User: What chemical problem does this site on the DUF192 domain-containing protein from Gilvibacter pose for a nanobody?

Reply: It mixes nonpolar side chains and strand backbone with polar, charged loops, so a binder must cover greasy surface without stranding groups that need hydrogen bonds. All structures and binding changes here are computed, not measured.

User: The target is: MRRIIYCGFTLALLLSSCKDTSDANKSVTTTEISFTKEGDLTIVKPDSIGSIQIDIEVADNDYERQTGLMYRNSMEEKQGMLFIMDEERQQAFYMKNTRFPLDIIYVGSDQKVVSIQKNAQPLNTSSLPSGAPAKYVLELNGGLTDKWNIKPGDSLSWQIQ

The starting nanobody is: DVQLVESGGGSVQAGGSLRLSCAASGRTSSLFEMAWFRQAPGKEREFVVAIKLSDGIPSYADSVKGRFTISVDNAKDTVYLQMNSLKPEDTAVYYCAAAEETYGRIFSYKYWGLGTQVTVSS

The predicted pose of the binder on its target:
Amino acid sequence: MRRIIYCGFTLALLLSSCKDTSDANKSVTTTEISFTKEGDLTIVKPDSIGSIQIDIEVADNDYERQTGLMYRNSMEEKQGMLFIMDEERQQAFYMKNTRFPLDIIYVGSDQKVVSIQKNAQPLNTSSLPSGAPAKYVLELNGGLTDKWNIKPGDSLSWQIQ
Amino acid sequence: DVQLVESGGGSVQAGGSLRLSCAASGRTSSLFEMAWFRQAPGKEREFVVAIKLSDGIPSYADSVKGRFTISVDNAKDTVYLQMNSLKPEDTAVYYCAAAEETYGRIFSYKYWGLGTQVTVSS
Repeated sequence: MRRIIYCGFTLALLLSSCKDTSDANKSVTTTEISFTKEGDLTIVKPDSIGSIQIDIEVADNDYERQTGLMYRNSMEEKQGMLFIMDEERQQAFYMKNTRFPLDIIYVGSDQKVVSIQKNAQPLNTSSLPSGAPAKYVLELNGGLTDKWNIKPGDSLSWQIQ
Repeated sequence: DVQLVESGGGSVQAGGSLRLSCAASGRTSSLFEMAWFRQAPGKEREFVVAIKLSDGIPSYADSVKGRFTISVDNAKDTVYLQMNSLKPEDTAVYYCAAAEETYGRIFSYKYWGLGTQVTVSS
């Protein structure tokens, strides 16, 4: 009786090793991509009591930065994505495969906002440049930088979990 | 690698026109976008215009819309910036920049020319 069980376990192990080709189909369009909190971020206004705290996902490798919020249908108001670039350079984004409006906040290596691309529209492939060198980028739902009065010179601080 | 060479800078009176050229050479088949930036004395370098090489779709800064026109000659790997109705505020060193294609949403301008001076006198 125990020797029949060994044959079953051997077959299961062989089946578990063939997973690379099924993901190549790109059938992800039917599955919701959910937000996964990876840290806390505070937007600090030096002369204001209106500091804003949000939950963030963090994009700090090439794949995560390039993917960003692509293929997502929505994000909650107090959620954002923080991009950590390898170098402080002139950066540019566009709304390739991005399905909801974004405010794109460009941030210098001193963690201060340098520029904002407001209300970037879904699927628009026009370039959305930083205008000045940026080390970090924060993406929020479109309209929030106006709602929260986020301006160049405001500071970001964050903790990654 | 990719090299970018600007030309066509000079001096003109306000209301005048200039045409800048940027010739790309080397591994230009990897480029997907070319752009113009400018830097006035005592100011940070700022975006002027970009063009996607695949479809010729331009993106203009608000300060130059309706006055500047970018175009591309893919056979010569050259972009042109036609600058009309020039103002003293347009006085700057103009830099050509280029970005390589990426699979995602982000690109950086890796390649830069040495710049060409544009001076607009009142």

Numbering is sequential along each chain. Consider leucine in place of the binder's Phe107, in CDR3. Does it raise, lower, or preserve binding?

Reply: It is predicted to preserve it. Leucine loses contact with target Ser127 but keeps the backbone hydrogen bond and packing with target Ala92, so the ring seems dispensable. The parent sequence, meaning the best so far, stands.

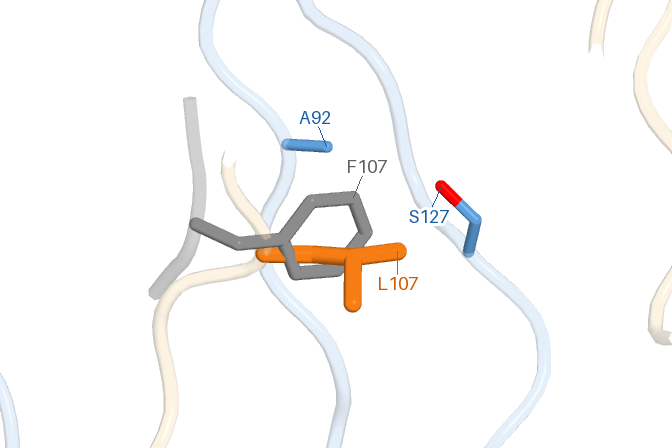
Leucine in place of Phe107 near target Ala92 and Ser127, with the old side chain gray, the new orange and target residues blue. Each close-up shows one of several predicted models, with close polar atoms joined by dashes; the discussion ignores those that don't recur across predictions.

User: How does valine in place of Thr102, in CDR3, change affinity?

Reply: The prediction leaves it unchanged. Threonine only grazes target Gln66 and Lys96, and valine has no steady partner. Binder Tyr103 gains contacts while binder Arg105 loses hydrogen bonds, perhaps an even trade.

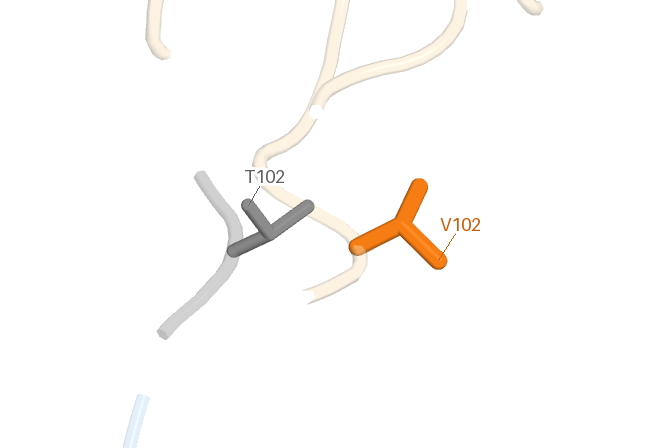
Valine in place of Thr102, with the old binder overlaid on the new pose.

User: Briefly: threonine in place of Ile57, in CDR2, and binding?

Reply: No predicted effect. Neither residue steadily touches the target. Binder Lys52 loses its hydrogen bond to target Thr125 without apparent cost.

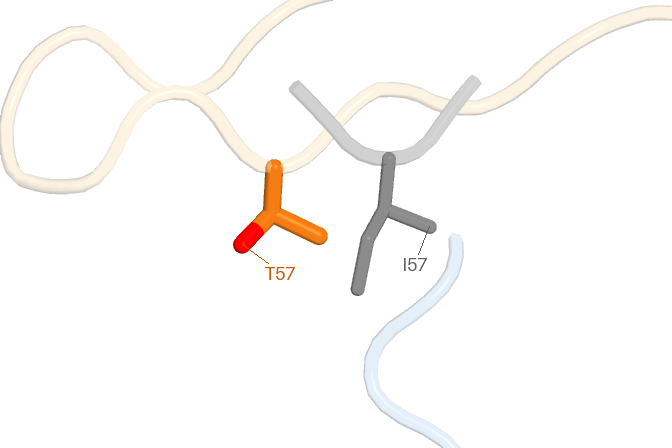
Threonine in place of Ile57, with no target residue close enough to draw.

User: What is the expected outcome of glutamate in place of Tyr103, in CDR3?

Reply: Probably unchanged binding. Tyrosine rests against target Gln66, whereas glutamate only skims target Met70 and Lys96. The ring apparently contributes little in this pose.

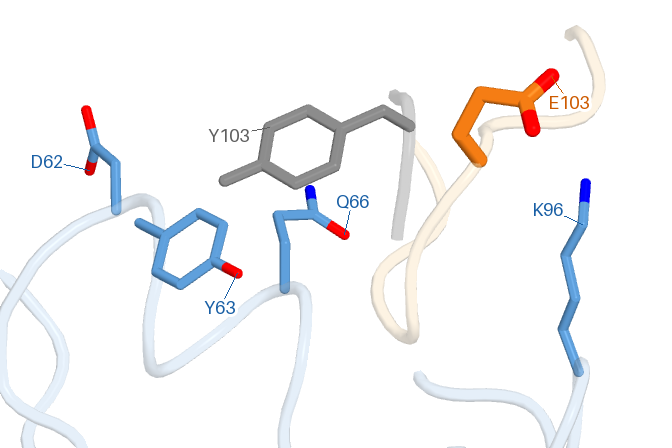
Glutamate in place of Tyr103, with target Asp62, Tyr63, Gln66 and Lys96.

User: Consider phenylalanine in place of Tyr103. Does binding rise, fall, or hold?

Reply: It is predicted to hold. The ring stays against target Gln66 and also reaches target Tyr63, suggesting the hydroxyl is unnecessary here.

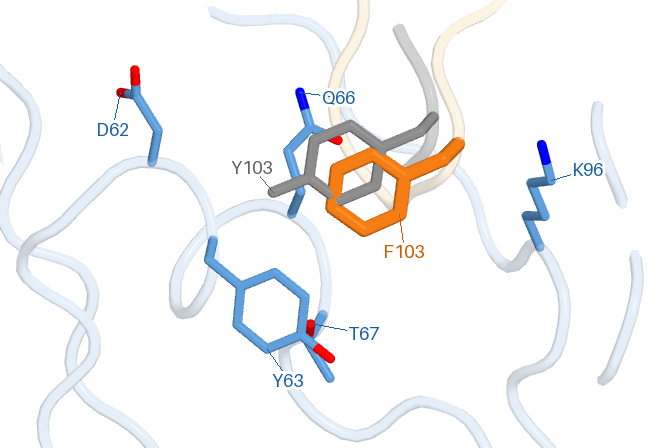
Phenylalanine in place of Tyr103, near target Tyr63 and Gln66.

User: How does isoleucine in place of Lys52, in CDR2, change affinity?

Reply: It lowers predicted affinity. Lysine both lies against target Thr125 and hydrogen-bonds to it; shorter, nonpolar isoleucine hardly reaches it. Since the position 57 mutant tolerates losing that bond, reach may matter too. New contacts from binder Tyr109 do not compensate.

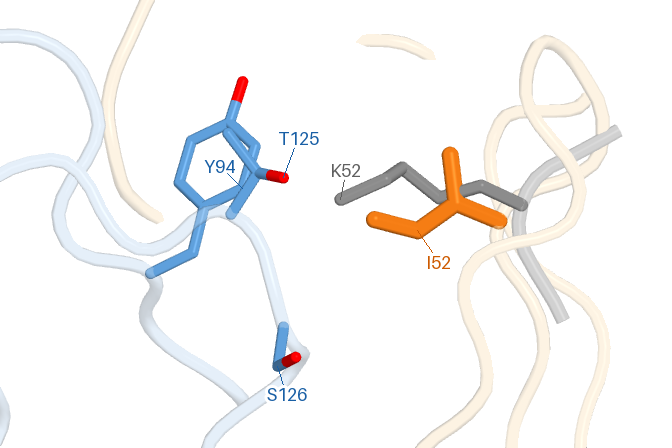
Isoleucine in place of Lys52, with target Tyr94, Thr125 and Ser126.

User: Briefly: asparagine in place of Ser108, in CDR3, and binding?

Reply: No computed effect. Serine has no steady partner, and asparagine merely brushes target Gln91.

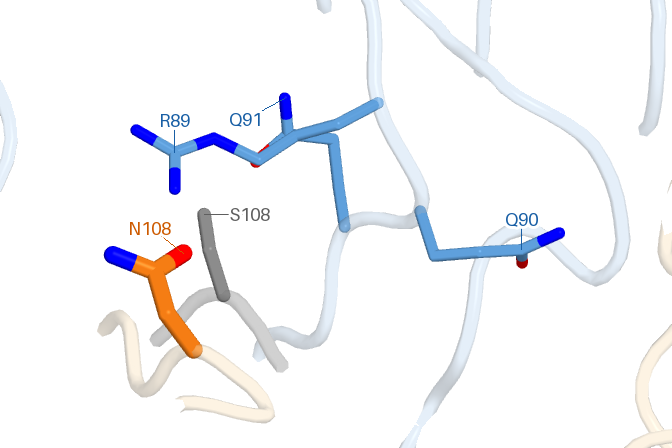
Asparagine in place of Ser108, with target Arg89, Gln90 and Gln91.

User: What is the expected outcome of isoleucine in place of Leu31, in CDR1?

Reply: Probably unchanged binding. Neither isomer makes lasting contact with the target.

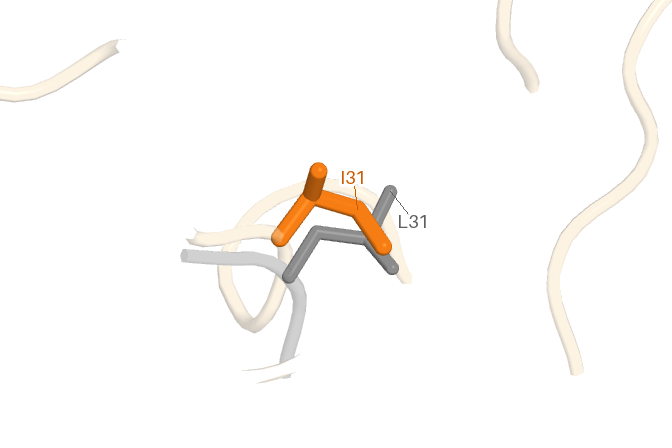
Isoleucine in place of Leu31, with no target residue close enough to draw.

User: Consider tryptophan in place of Tyr103 with alanine in place of Arg105, both in CDR3. Do they raise, lower, or preserve binding?

Reply: They are predicted to preserve it. Tryptophan spreads from target Gln66 onto Tyr63 and Thr67. Alanine keeps the backbone bonds to target Gln66 and Tyr94 but loses arginine's salt bridge to target Glu139 and its side-chain hydrogen bonds. Either those contribute little or tryptophan offsets them. The parent sequence is still the starting one.

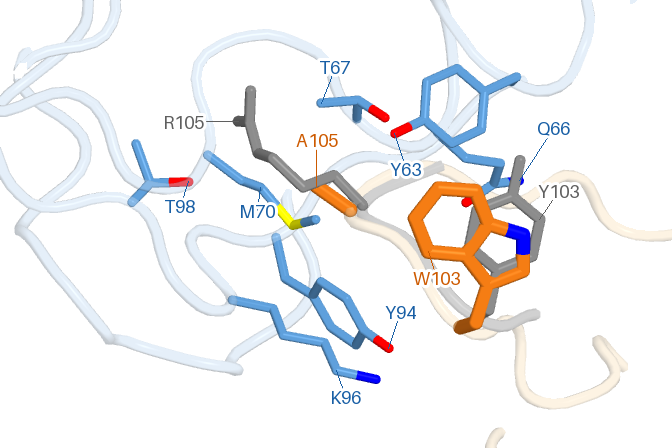
Tryptophan in place of Tyr103 and alanine in place of Arg105, near target Tyr63, Gln66, Met70 and Tyr94.

User: How do isoleucine in place of Phe32, in CDR1, and glycine in place of Arg105 change affinity?

Reply: They raise predicted affinity greatly, and this mutant becomes the parent sequence. Isoleucine largely gives up phenylalanine's contact with target Tyr94, and glycine keeps only the backbone bond to that residue. The pose shifts: binder Lys52 meets target Tyr94, binder Thr102 meets target Met85, and binder Tyr103 settles among target Asp60, Phe83 and Met85. Glycine's flexibility may let the loop reseat, but neither mutation is tested alone.

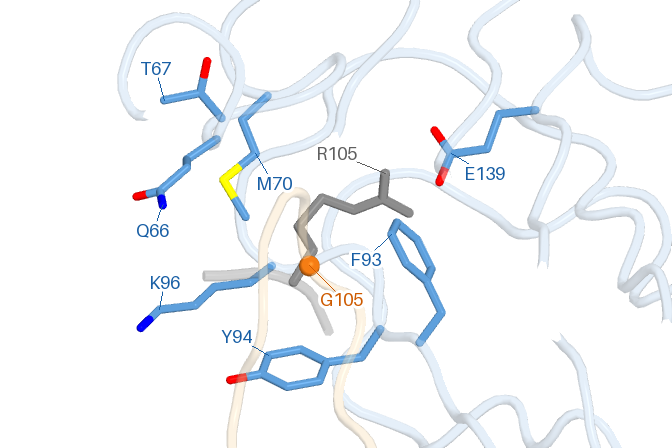
Glycine in place of Arg105, near target Gln66, Met70, Tyr94 and Glu139.

User: Briefly: phenylalanine in place of Lys52 with proline in place of Tyr103, and binding?

Reply: They impair predicted binding severely. Phenylalanine still touches target Tyr94 but cannot donate lysine's hydrogen bond to the backbone of target Thr125. Proline retains only target Gln66, losing tyrosine's contacts with Asp60, Asn61, Phe83 and Met85 and its bond to the Ile84 backbone. Both losses could contribute.

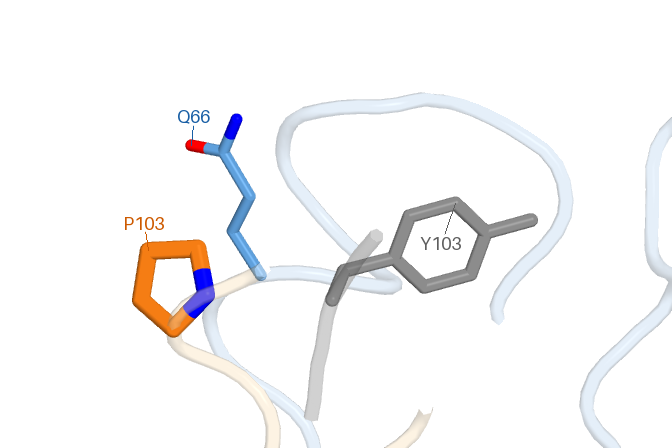
Proline in place of Tyr103 near target Gln66, with the old binder overlaid on the new pose.

User: What is the expected outcome of asparagine in place of Ser59, in CDR2?

Reply: Probably diminished binding. Both hydrogen-bond to the backbone of target Ser127, but only serine also nestles against that residue. The larger amide may fit less closely.

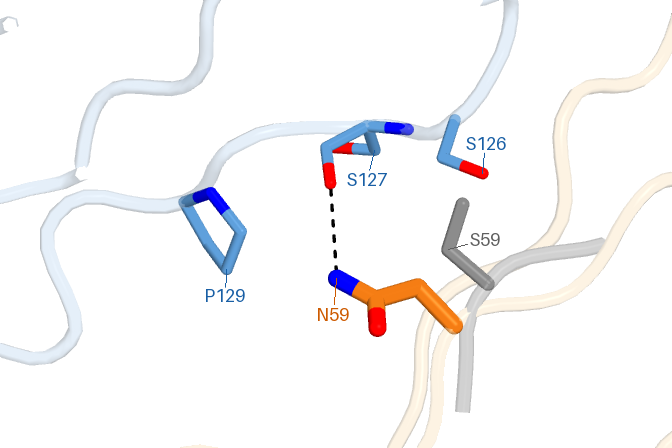
Asparagine in place of Ser59, with target Ser126, Ser127 and Pro129.

User: Consider glutamate in place of Tyr103 in this parent sequence. Does it raise, lower, or preserve binding?

Reply: It is predicted to lower it sharply. Glutamate only grazes target Gln66 and Met70, abandoning the pocket around Phe83 and Met85. A carboxylate likely suits that greasy surface poorly. The same mutation is harmless in the earlier pose, where tyrosine has little to lose.

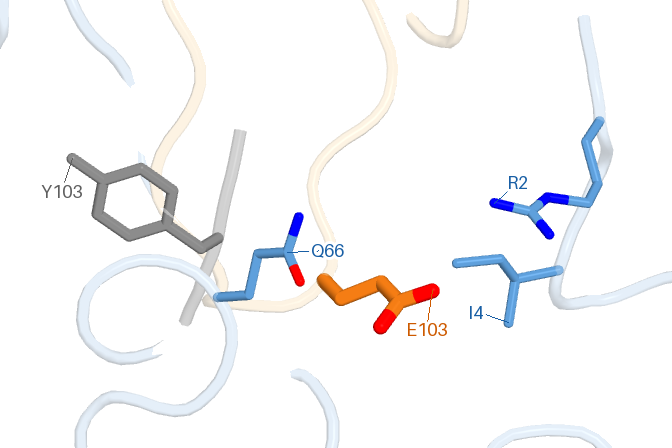
Glutamate in place of Tyr103, with target Arg2, Ile4 and Gln66 and the old binder overlaid on the new pose.

User: How does leucine in place of Phe107 change affinity now?

Reply: It raises predicted affinity, and the mutation is carried forward. Leucine keeps the backbone bond to target Ala92 and contact with Tyr94, while packing less against Ala92 and Phe93. Those contacts do not explain the gain.

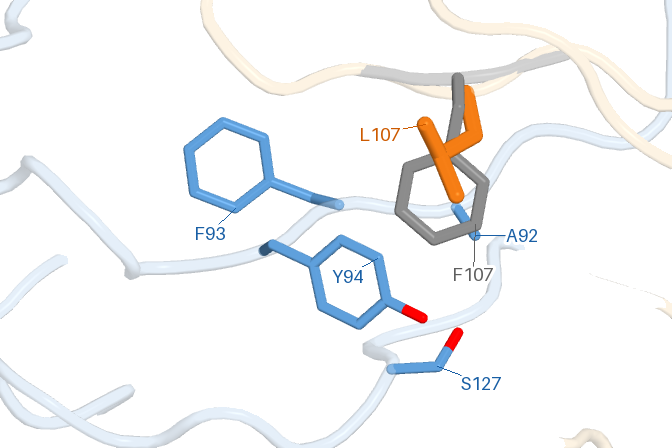
Leucine in place of Phe107, with target Ala92, Phe93, Tyr94 and Ser127.

User: Briefly: valine in place of Thr102 now, and binding?

Reply: It improves predicted binding and joins the parent sequence. Both residues touch target Met85, a partner absent in the earlier pose, and a methyl plausibly suits methionine better than a hydroxyl does. Binder Glu101 also gains a salt bridge to target Lys96, though binder Glu33 loses a hydrogen bond to target Tyr94.

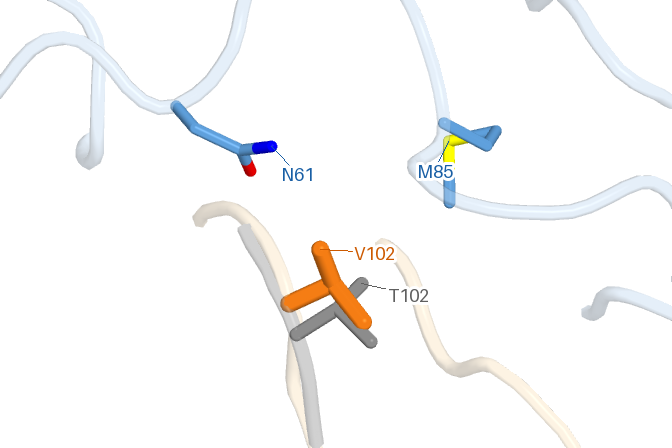
Valine in place of Thr102, with target Asn61 and Met85.

User: What is the expected outcome of aspartate in place of Gly104, in CDR3?

Reply: Probably unchanged binding, so glycine stays. Aspartate gains a salt bridge to target Lys96 but loses glycine's backbone bond to target Gln66, and the two may cancel.

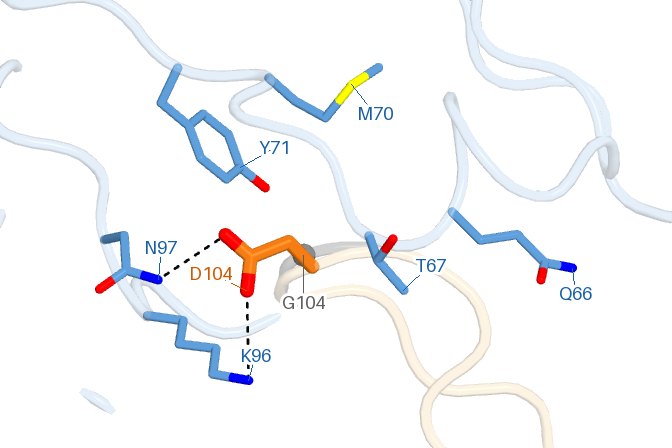
Aspartate in place of Gly104, near target Gln66 and Lys96.

User: Which design is best overall?

Reply: The one carrying Ile32, Val102, Gly105 and Leu107, predicted to bind far better than the start, with a confidently modelled interface: DVQLVESGGGSVQAGGSLRLSCAASGRTSSLIEMAWFRQAPGKEREFVVAIKLSDGIPSYADSVKGRFTISVDNAKDTVYLQMNSLKPEDTAVYYCAAAEEVYGGILSYKYWGLGTQVTVSS

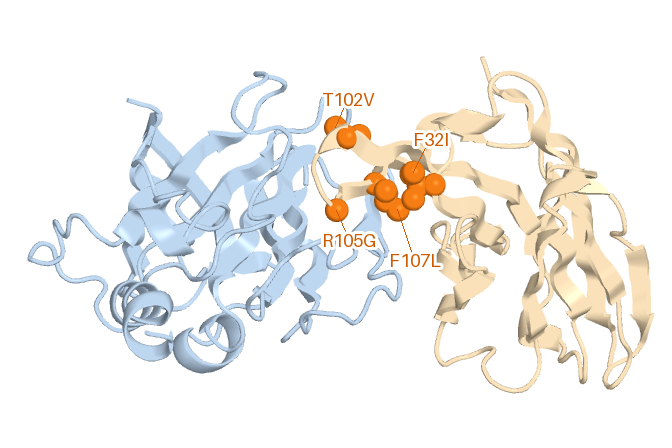
The final complex, with the target pale blue, the binder pale orange and side chains that differ from the start as orange spheres.

User: What does this target want from a binder?

Reply: The predictions favor a CDR3 that covers the nonpolar patch around target Phe83 and Met85. Tyr103 supplies a ring plus hydrogen bonds to the target backbone, Val102 a small nonpolar neighbor, and the unmutated Ile106 further cover reaching target Phe93 and Val137. Binder Gly104, Gly105, Leu107 and Tyr109 pair their backbones with target Gln66, Tyr94, Ala92 and Gln90 respectively. In this pose, leucine is preferred to phenylalanine at 107, while Gly105 is supported only together with Ile32.

Around that core, the predictions favor a long hydrogen-bond donor at binder position 52 and a small polar residue at 59. They argue against glutamate at 103 once the pocket is occupied, isoleucine at 52, asparagine at 59, and Phe52 combined with Pro103. An added salt bridge that costs a backbone bond brings no predicted gain.